The starting design is an antibody Fv set against a LexA repressor DNA-binding domain-containing protein from Paenibacillus. All structures and binding changes here come from computation, and none is measured at the bench.

Target sequence: MKAISRKQQEIIDFIDSHSFECQFPPTLREIAEAMGHKSLSTTHSFIERLEEKKMLRWKRYQSRTIVLTRKGMNQVSKTEKVNK

Starting design: VH: EVQLVQSGAEVKKPGESLNISCKASGYTDTLNFVAWVRQLPGKGLEWMGIIDVRFEFVRYSPSFQGQVTISADKSISTAYLQWRSLKASDSAVYYCARRLSRKSLEPLWGRGTLVTVSS VL: QSVLTQPPSVSGAPGQRVTISCAGSSSNIGKDVEVYWYQQLPGTAPKLLIYGNNNRPSGVPDRFSGSKSGTSASLAITGLQAEDEADYYCQSLDLSEGGFYVFGTGTKVTVL

Predicted starting complex, target first:
Amino acid sequence: MKAISRKQQEIIDFIDSHSFECQFPPTLREIAEAMGHKSLSTTHSFIERLEEKKMLRWKRYQSRTIVLTRKGMNQVSKTEKVNK
Amino acid sequence: EVQLVQSGAEVKKPGESLNISCKASGYTDTLNFVAWVRQLPGKGLEWMGIIDVRFEFVRYSPSFQGQVTISADKSISTAYLQWRSLKASDSAVYYCARRLSRKSLEPLWGRGTLVTVSS
Amino acid sequence: QSVLTQPPSVSGAPGQRVTISCAGSSSNIGKDVEVYWYQQLPGTAPKLLIYGNNNRPSGVPDRFSGSKSGTSASLAITGLQAEDEADYYCQSLDLSEGGFYVFGTGTKVTVL
């Protein structure tokens, strides 16, 4: 099964956007803020599931280690106004 | 084609509030960041902060944290820079800048908004 | 407070080489982060000149080049021309305090 939820898609897209603009991965807290999660445990659960699906890698207890895999990068949403 | 349209020049008094805007028209990428840059008269560029408009996530320069509010309305592709209480030292040109896409590395700049704060 | 320090001004005759230093710190240029350079002509918004330490956007002549070493970066302009008279700013990410960008103090290039 390769389907990801809309919430999982938003996290993938935010990690990509943040890493592109800021040159470093977002922290778990920054992801929680961007997603509107009230607790870090909610965000942590999403990251664990995305890791299980091979969309990202990370090192627990180390800040700014959440990076997309090649598979995760292929999942990133595309622009809606791309000229054909 | 994308353009950044900034709101017009402002003449204000100390203590007044202000909200200036930066609207992107045309093409909209999933990478939708707007940075704000201050330039004091005769001085250099100062990075104030950046907003990810899609996620409404803001990162401030430490020098500007708590001094201004950066926000956005993603439904109209507009970013805002706001003051609760202006000071004379806020007189400056304020630029917004946005990168168009992952492939286009040159940021698009607005023309700047001149803010004059005087008694 | 993090500051990227540039000389206030440099000058050169047409055809000469000038360099602009950008002195940073271990929290910014000394990290594995990219350095950018901007040109600002009088009365206009800045324009990107160099990205990723030494890459030029389309339309920027190859007489502009950047370099980075240690905690410092440098912009070189060879074959100096009258239209190069402008203000130049370096920019780097600073990884302290949760991450933010910082501009250099700016350098006026005067063509003699």

Numbering runs sequentially along each chain, not by an antibody scheme. Heavy-chain CDR-H2 lies across the target's helical surface, with Phe55 and Phe57 around the target's Phe14, and Arg54 and Arg59 paired with its Asp13 and Glu30. CDR-H1 meets the target at Ser17, Phe20, Glu21 and the C-terminal tail, while CDR-H3 reaches Asp16 and Phe20. The light chain gathers around the target's loop residues Gln23 and Phe24.

Round 1 makes heavy-chain Phe55Leu, and the variant is predicted to be a far weaker binder than the starting design. Phe55 lies against the target's Glu10, Asp13, Phe14 and Met35, whereas the leucine variant cannot be placed on the target with confidence. Leucine is still hydrophobic, so the site probably needs the breadth and flat face of a ring.

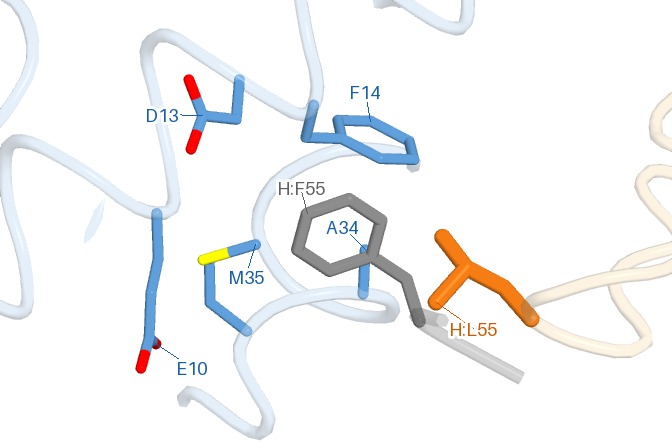
Heavy-chain Phe55Leu near target Glu10, Asp13, Phe14 and Met35, with the old side chain gray, the new one orange and the target's residues blue. Here and below, any dashes link polar atoms that lie close in one sampled model; the text goes by what most predictions agree on, which may be fewer bonds.

Round 2 combines heavy-chain Tyr27Ser and Arg102Ile with light-chain Val33Asp. Predicted binding strength shrinks sharply. In the starting design, Tyr27 rests on the target's Thr79 and Lys81, Arg102 bridges to its Asp16 and leans on Phe20, and Val33 grazes its Gln23. The variant has no reliable pose. Losing a ring, losing a salt bridge and adding an acid near an acidic surface could each contribute.

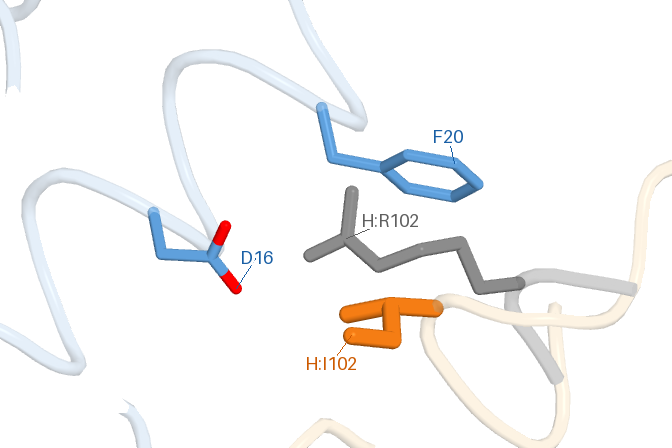
Heavy-chain Arg102Ile, laid onto the earlier design's pose, with target Asp16 and Phe20.

Round 3 tries light-chain Leu93Tyr, Leu95Met and Gly98Ser. My read is probably no real difference in predicted affinity. Position 93 trades the target's Gln23 for Cys22, and both Tyr93 and Met95 stay on its Phe24. Ser98 lacks the glycine's backbone hydrogen bond to the target's Arg64. Phe24 seems to accept various nonpolar partners, though gains and losses could be cancelling. The starting design stays.

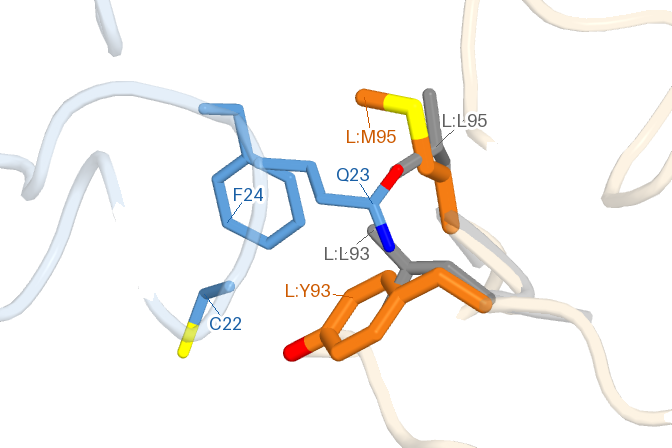
Light-chain Leu93Tyr and Leu95Met beside target Cys22, Gln23 and Phe24.

Round 4 is light-chain Glu34Leu, which is expected to bind less tightly than the starting design. Leucine keeps both the packing and the backbone hydrogen bond to the target's Gln23, so local contacts do not explain the drop. Farther away, heavy-chain Arg54 loses its packing and salt bridge with the target's Asp13, and heavy-chain Tyr27 leaves the target's Lys81. The effect may be indirect.

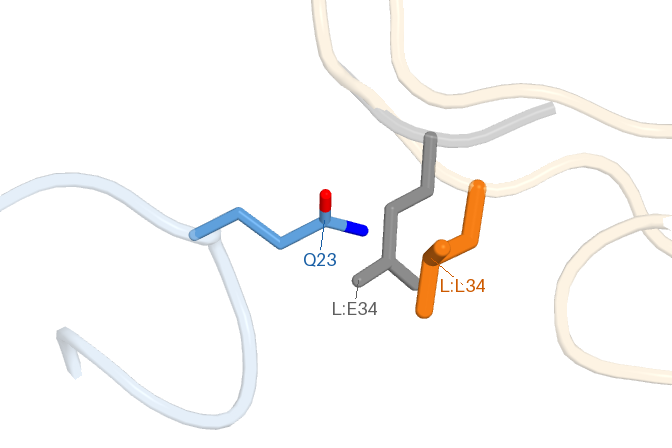
Light-chain Glu34Leu next to target Gln23.

Round 5 brings heavy-chain Asp52Glu together with light-chain Gly99Ser and Tyr101Val, giving a much weaker predicted binder. Tyr101 hydrogen bonds to the target's Gln23 and Glu21 backbone, but the short, nonpolar valine makes no lasting contact. Ser99 settles on the target's Phe24, and Glu52 only brushes its Ser17. The pose shifts, parting heavy-chain Arg59 from the target's Glu30 and heavy-chain Leu31 from its Phe20. No one mutation can be blamed.

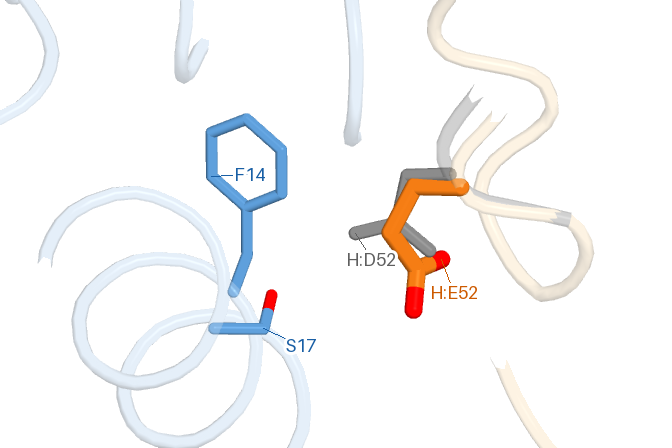
Heavy-chain Asp52Glu near target Phe14 and Ser17.

Round 6 makes heavy-chain Phe33Lys and Arg102Phe with light-chain Gly99Tyr, and modelled binding strength falls. Lys33 keeps the target's Glu21 but lets go of Ser17, while Phe102 keeps its Phe20 but cannot bridge to Asp16. Heavy-chain Leu31 also leaves the target's Ser17 and Phe20. Tyr99 gains a hydrogen bond to the target's His18 and packs there and on Cys22 and Phe24, which apparently does not make up for the thinner cover along the helix.

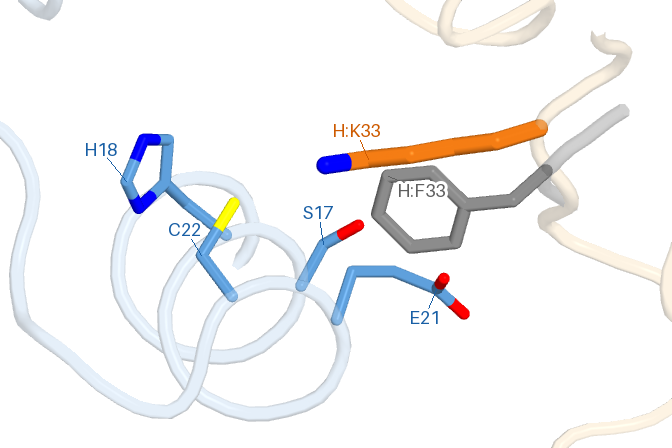
Heavy-chain Phe33Lys with target Ser17, His18, Glu21 and Cys22.

Round 7 tests heavy-chain Tyr27Glu, Thr28Gln and Phe57Asn. This looks like a large loss in predicted affinity. Tyr27 sits on the target's tail with Thr28 at its fringe, and Phe57 spans the target's Phe14, Glu30, Glu33 and Ala34. No dependable pose emerges for the variant. A small amide is a plausible misfit on that broad patch, but two rings go at once and their effects cannot be separated.

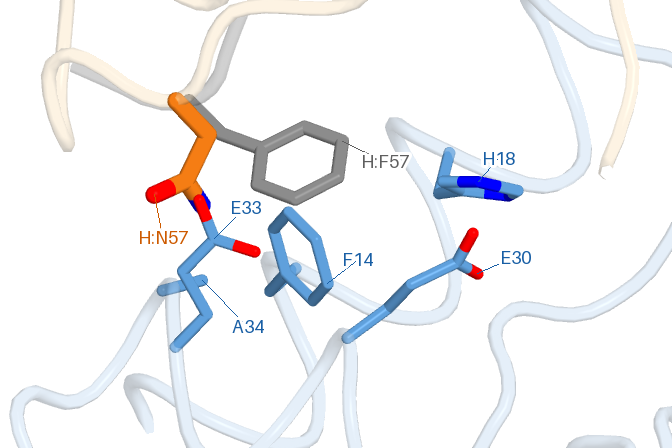
Heavy-chain Phe57Asn, laid onto the earlier design's pose, with target Phe14, His18, Glu30, Glu33 and Ala34.

Round 8, heavy-chain Ile50Leu, is predicted to bind about as tightly as the starting design and is not kept. Isoleucine packs against the target's Glu21, and its isomer only skims it. That contact appears to matter little.

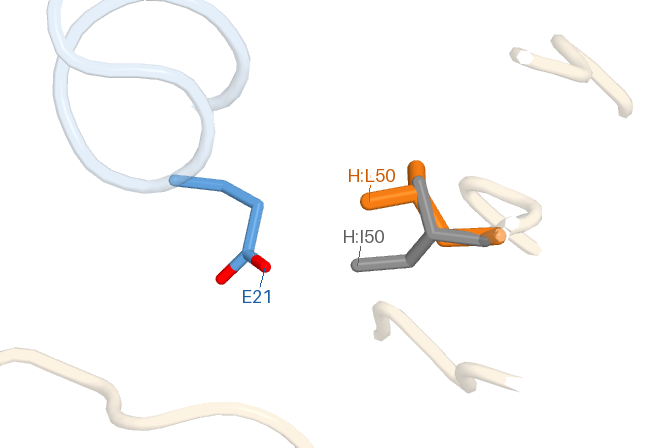
Heavy-chain Ile50Leu beside target Glu21.

Round 9 joins heavy-chain Phe33His and Arg59Tyr to light-chain Tyr101Arg. The result is computed to be a far weaker binder. The original residues all sit centrally, with Phe33 on the target's Ser17 and Glu21, Arg59 linked to its His18 and Glu30, and Tyr101 bonded to its Glu21 and Gln23. The variant's placement is too uncertain to read new contacts, although tyrosine cannot replace arginine's salt bridge.

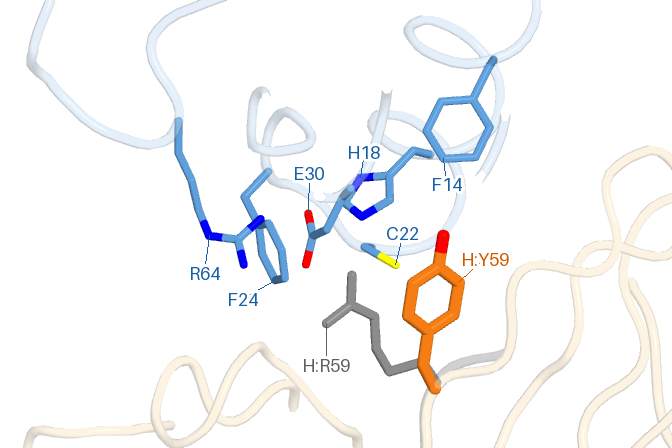
Heavy-chain Arg59Tyr, laid onto the earlier design's pose, with target His18, Cys22, Phe24, Glu30 and Arg64.

Round 10 makes heavy-chain Thr28Glu, and predicted binding strength persists at about the same level. Threonine grazes the target's Thr79, Glu80 and Lys81, and glutamate grazes only Lys81, forming no salt bridge. The position is probably too peripheral to profit from a matching charge, and Thr28 stays.

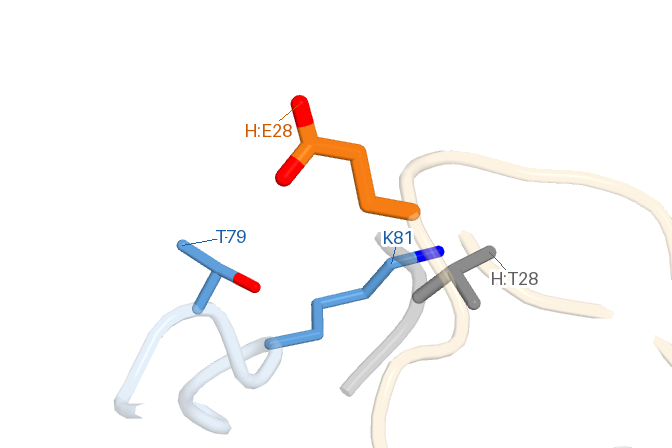
Heavy-chain Thr28Glu near target Thr79 and Lys81.

Round 11 changes only heavy-chain Arg59Gln. I read this as a steep loss in predicted affinity. Arginine hydrogen bonds to the target's His18, packs on Cys22 and Phe24, and forms a salt bridge with Glu30. The shorter, neutral glutamine holds none of these. Arginine's reach and charge seem to be worth much more than any repulsion from the target's nearby Arg64.

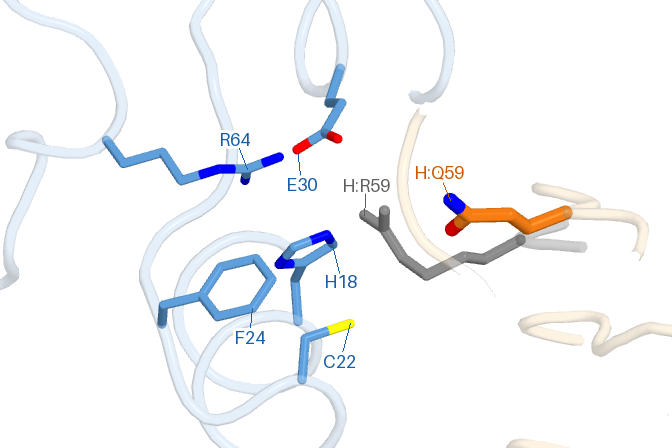
Heavy-chain Arg59Gln among target His18, Cys22, Phe24, Glu30 and Arg64.

Round 12, heavy-chain Phe33Trp, is predicted to bind more tightly than the starting design. Phenylalanine covers the target's Ser17 and Glu21, while tryptophan extends over Phe14, His18 and Cys22 as well and hydrogen bonds to Ser17. The larger ring, with its NH donor, probably fills space left open along the helix. Heavy-chain Phe55 also gains the target's Ala34, though heavy-chain Tyr27, Leu31 and Arg54 each lose some packing. Trp33 is carried forward in the best design so far.

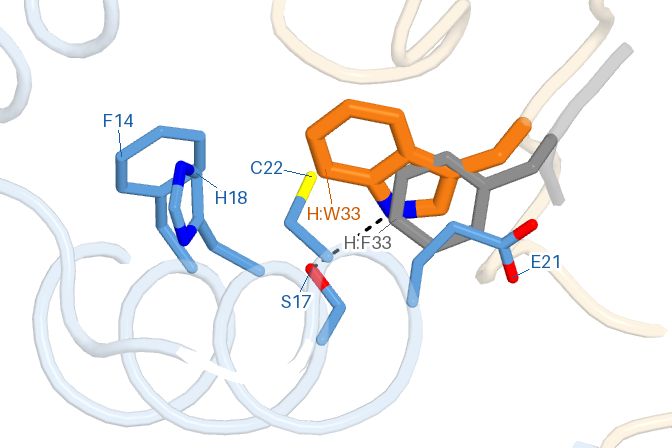
Heavy-chain Phe33Trp against target Phe14, Ser17, His18, Glu21 and Cys22.

Round 13 makes heavy-chain Ser104Asn, and the variant is no different in predicted binding from the best design so far. Neither side chain in this CDR-H3 position keeps contact with the target, which fits the neutral result. Ser104 stays.

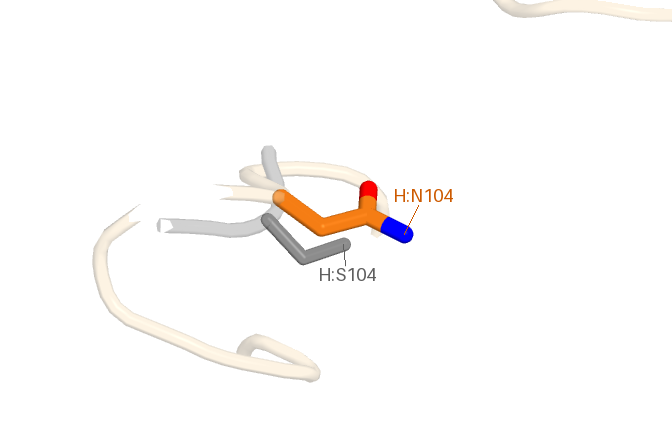
Heavy-chain Ser104Asn, with no target residue close enough to be drawn.

Round 14 combines heavy-chain Leu31Asp with light-chain Leu93Val and Tyr101Lys. Predicted binding strength grows. Lys101 keeps the tyrosine's hydrogen bonds to the target's Gln23 and Glu21 backbone and adds packing on Cys22 and Gln23. Val93 touches the target's Gln23 as well as Phe24, while Asp31 gives up a marginal contact with its Ser17.

Light-chain Tyr36 and Gln91 now engage the target's Gln23 as light-chain Glu34 releases it, and heavy-chain Asp52 loses a hydrogen bond to the target's Ser17. A closer fit around Gln23 may explain the gain, but no mutation earns the credit alone. All three join Trp33 in the best design so far.

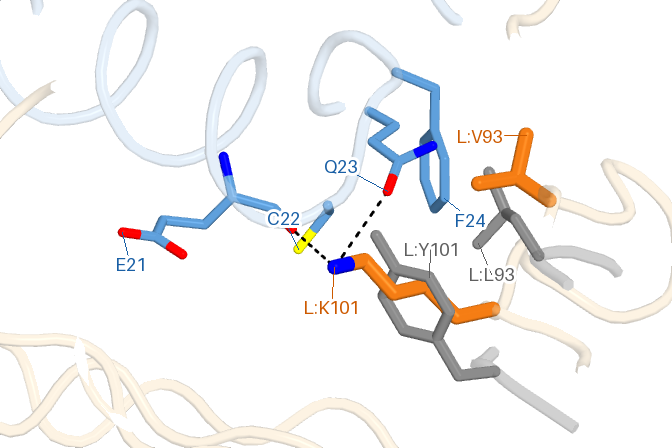
Light-chain Tyr101Lys and Leu93Val around target Glu21, Cys22, Gln23 and Phe24.

Round 15 tries heavy-chain Gly26Asp, Thr28Ser and Phe57Met, for a probable loss in predicted affinity against the best design so far. Positions 26 and 28 have only glancing contact with the target's tail to lose. Phe57 covers the target's Phe14, His18, Glu30, Glu33 and Ala34, and methionine retains just Phe14. That shrunken footprint is the likeliest cause, though it is not tested alone.

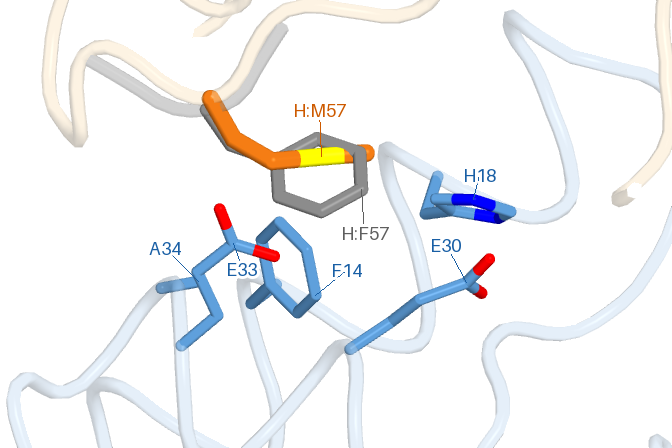
Heavy-chain Phe57Met with target Phe14, His18, Glu30, Glu33 and Ala34.

Round 16, heavy-chain Asp29Tyr, is expected to bind about as tightly as the best design so far. Aspartate just brushes the target's Glu80, whereas tyrosine packs along Thr79, Glu80 and Lys81. Elsewhere some contacts form, while light-chain Tyr36 and Gln91 release the target's Gln23. Either these changes offset one another or the tail offers little reward. Asp29 stays.

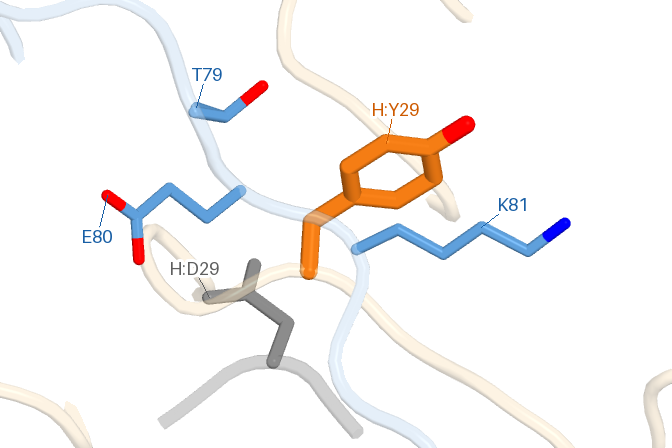
Heavy-chain Asp29Tyr along target Thr79, Glu80 and Lys81.

Round 17 makes light-chain Lys101Ile, which matches the best design so far in modelled binding and is not kept. Isoleucine holds on to the target's Cys22 but loses the hydrogen bonds to Gln23 and the Glu21 backbone. Neither those bonds nor the positive charge appears essential in this design, which cautions against crediting lysine alone for round 14 or blaming valine alone for round 5.

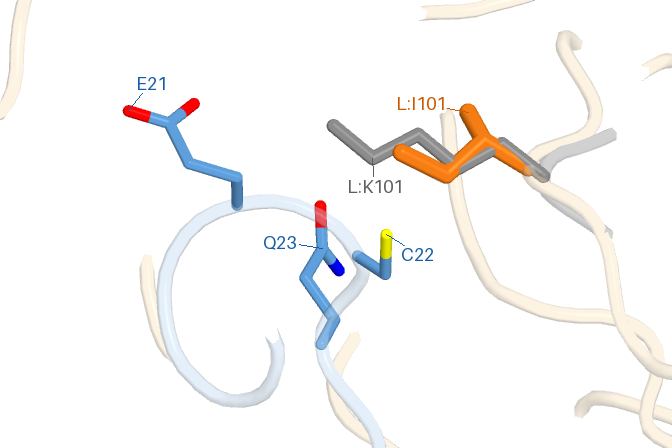
Light-chain Lys101Ile beside target Glu21, Cys22 and Gln23.

Round 18 tests heavy-chain Thr28Ile, Arg54Met and Phe57Thr. Predicted binding strength shrinks relative to the best design so far. Met54 forfeits the salt bridge to the target's Asp13, and Thr57 keeps the target's Glu33 and Ala34 but loses Phe14, His18 and Glu30. Ile28, like threonine, merely skims the target's Val82. The lost charge and the lost ring are both plausible causes.

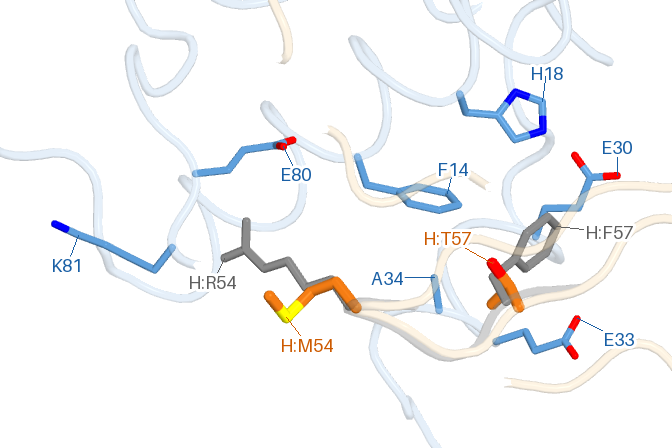
Heavy-chain Phe57Thr and Arg54Met with target Phe14, His18, Glu30, Glu33, Ala34, Glu80 and Lys81.

The overall best is the round 14 design, carrying heavy-chain Leu31Asp and Phe33Trp with light-chain Leu93Val and Tyr101Lys. It is predicted to bind far more strongly than the start, and its interface is modelled with confidence.

Final design: VH: EVQLVQSGAEVKKPGESLNISCKASGYTDTDNWVAWVRQLPGKGLEWMGIIDVRFEFVRYSPSFQGQVTISADKSISTAYLQWRSLKASDSAVYYCARRLSRKSLEPLWGRGTLVTVSS VL: QSVLTQPPSVSGAPGQRVTISCAGSSSNIGKDVEVYWYQQLPGTAPKLLIYGNNNRPSGVPDRFSGSKSGTSASLAITGLQAEDEADYYCQSVDLSEGGFKVFGTGTKVTVL

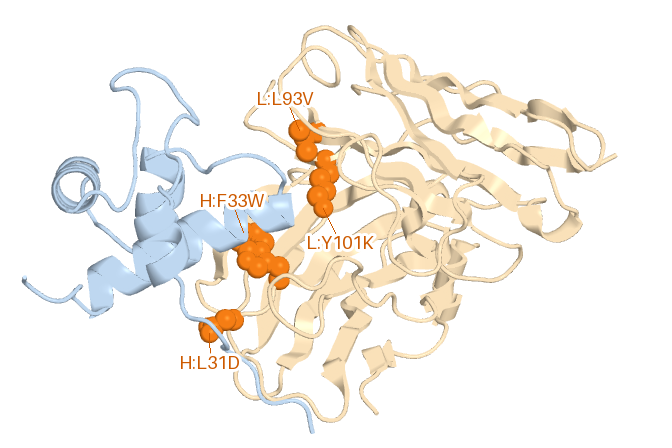
The whole final complex, with the target pale blue, the binder pale orange and the side chains that differ from the start as orange spheres.

The predictions favor broad aromatic rings over the target's helical face around Phe14. That means tryptophan at heavy-chain 33, reaching along the target's Ser17 to Cys22, and phenylalanine at heavy-chain 55 and 57, extending to its Ala34. The first two preferences rest on single mutations, and the last on combinations that all fare worse without the ring. The surrounding acids are met by heavy-chain arginines: Arg59 at the target's Glu30, which has the most direct support, Arg54 at its Asp13 and Arg99 at its Glu21.

At the target's Cys22, Gln23 and Phe24, the predictions favor close packing from light-chain 93, 95 and 101 and allow more variety, with lysine or isoleucine serving at 101. Extra contact with the target's tail brings no clear benefit. They disfavor smaller or non-aromatic side chains at heavy-chain 33, 55 and 57, a neutral residue at heavy-chain 59, and leucine in place of light-chain Glu34.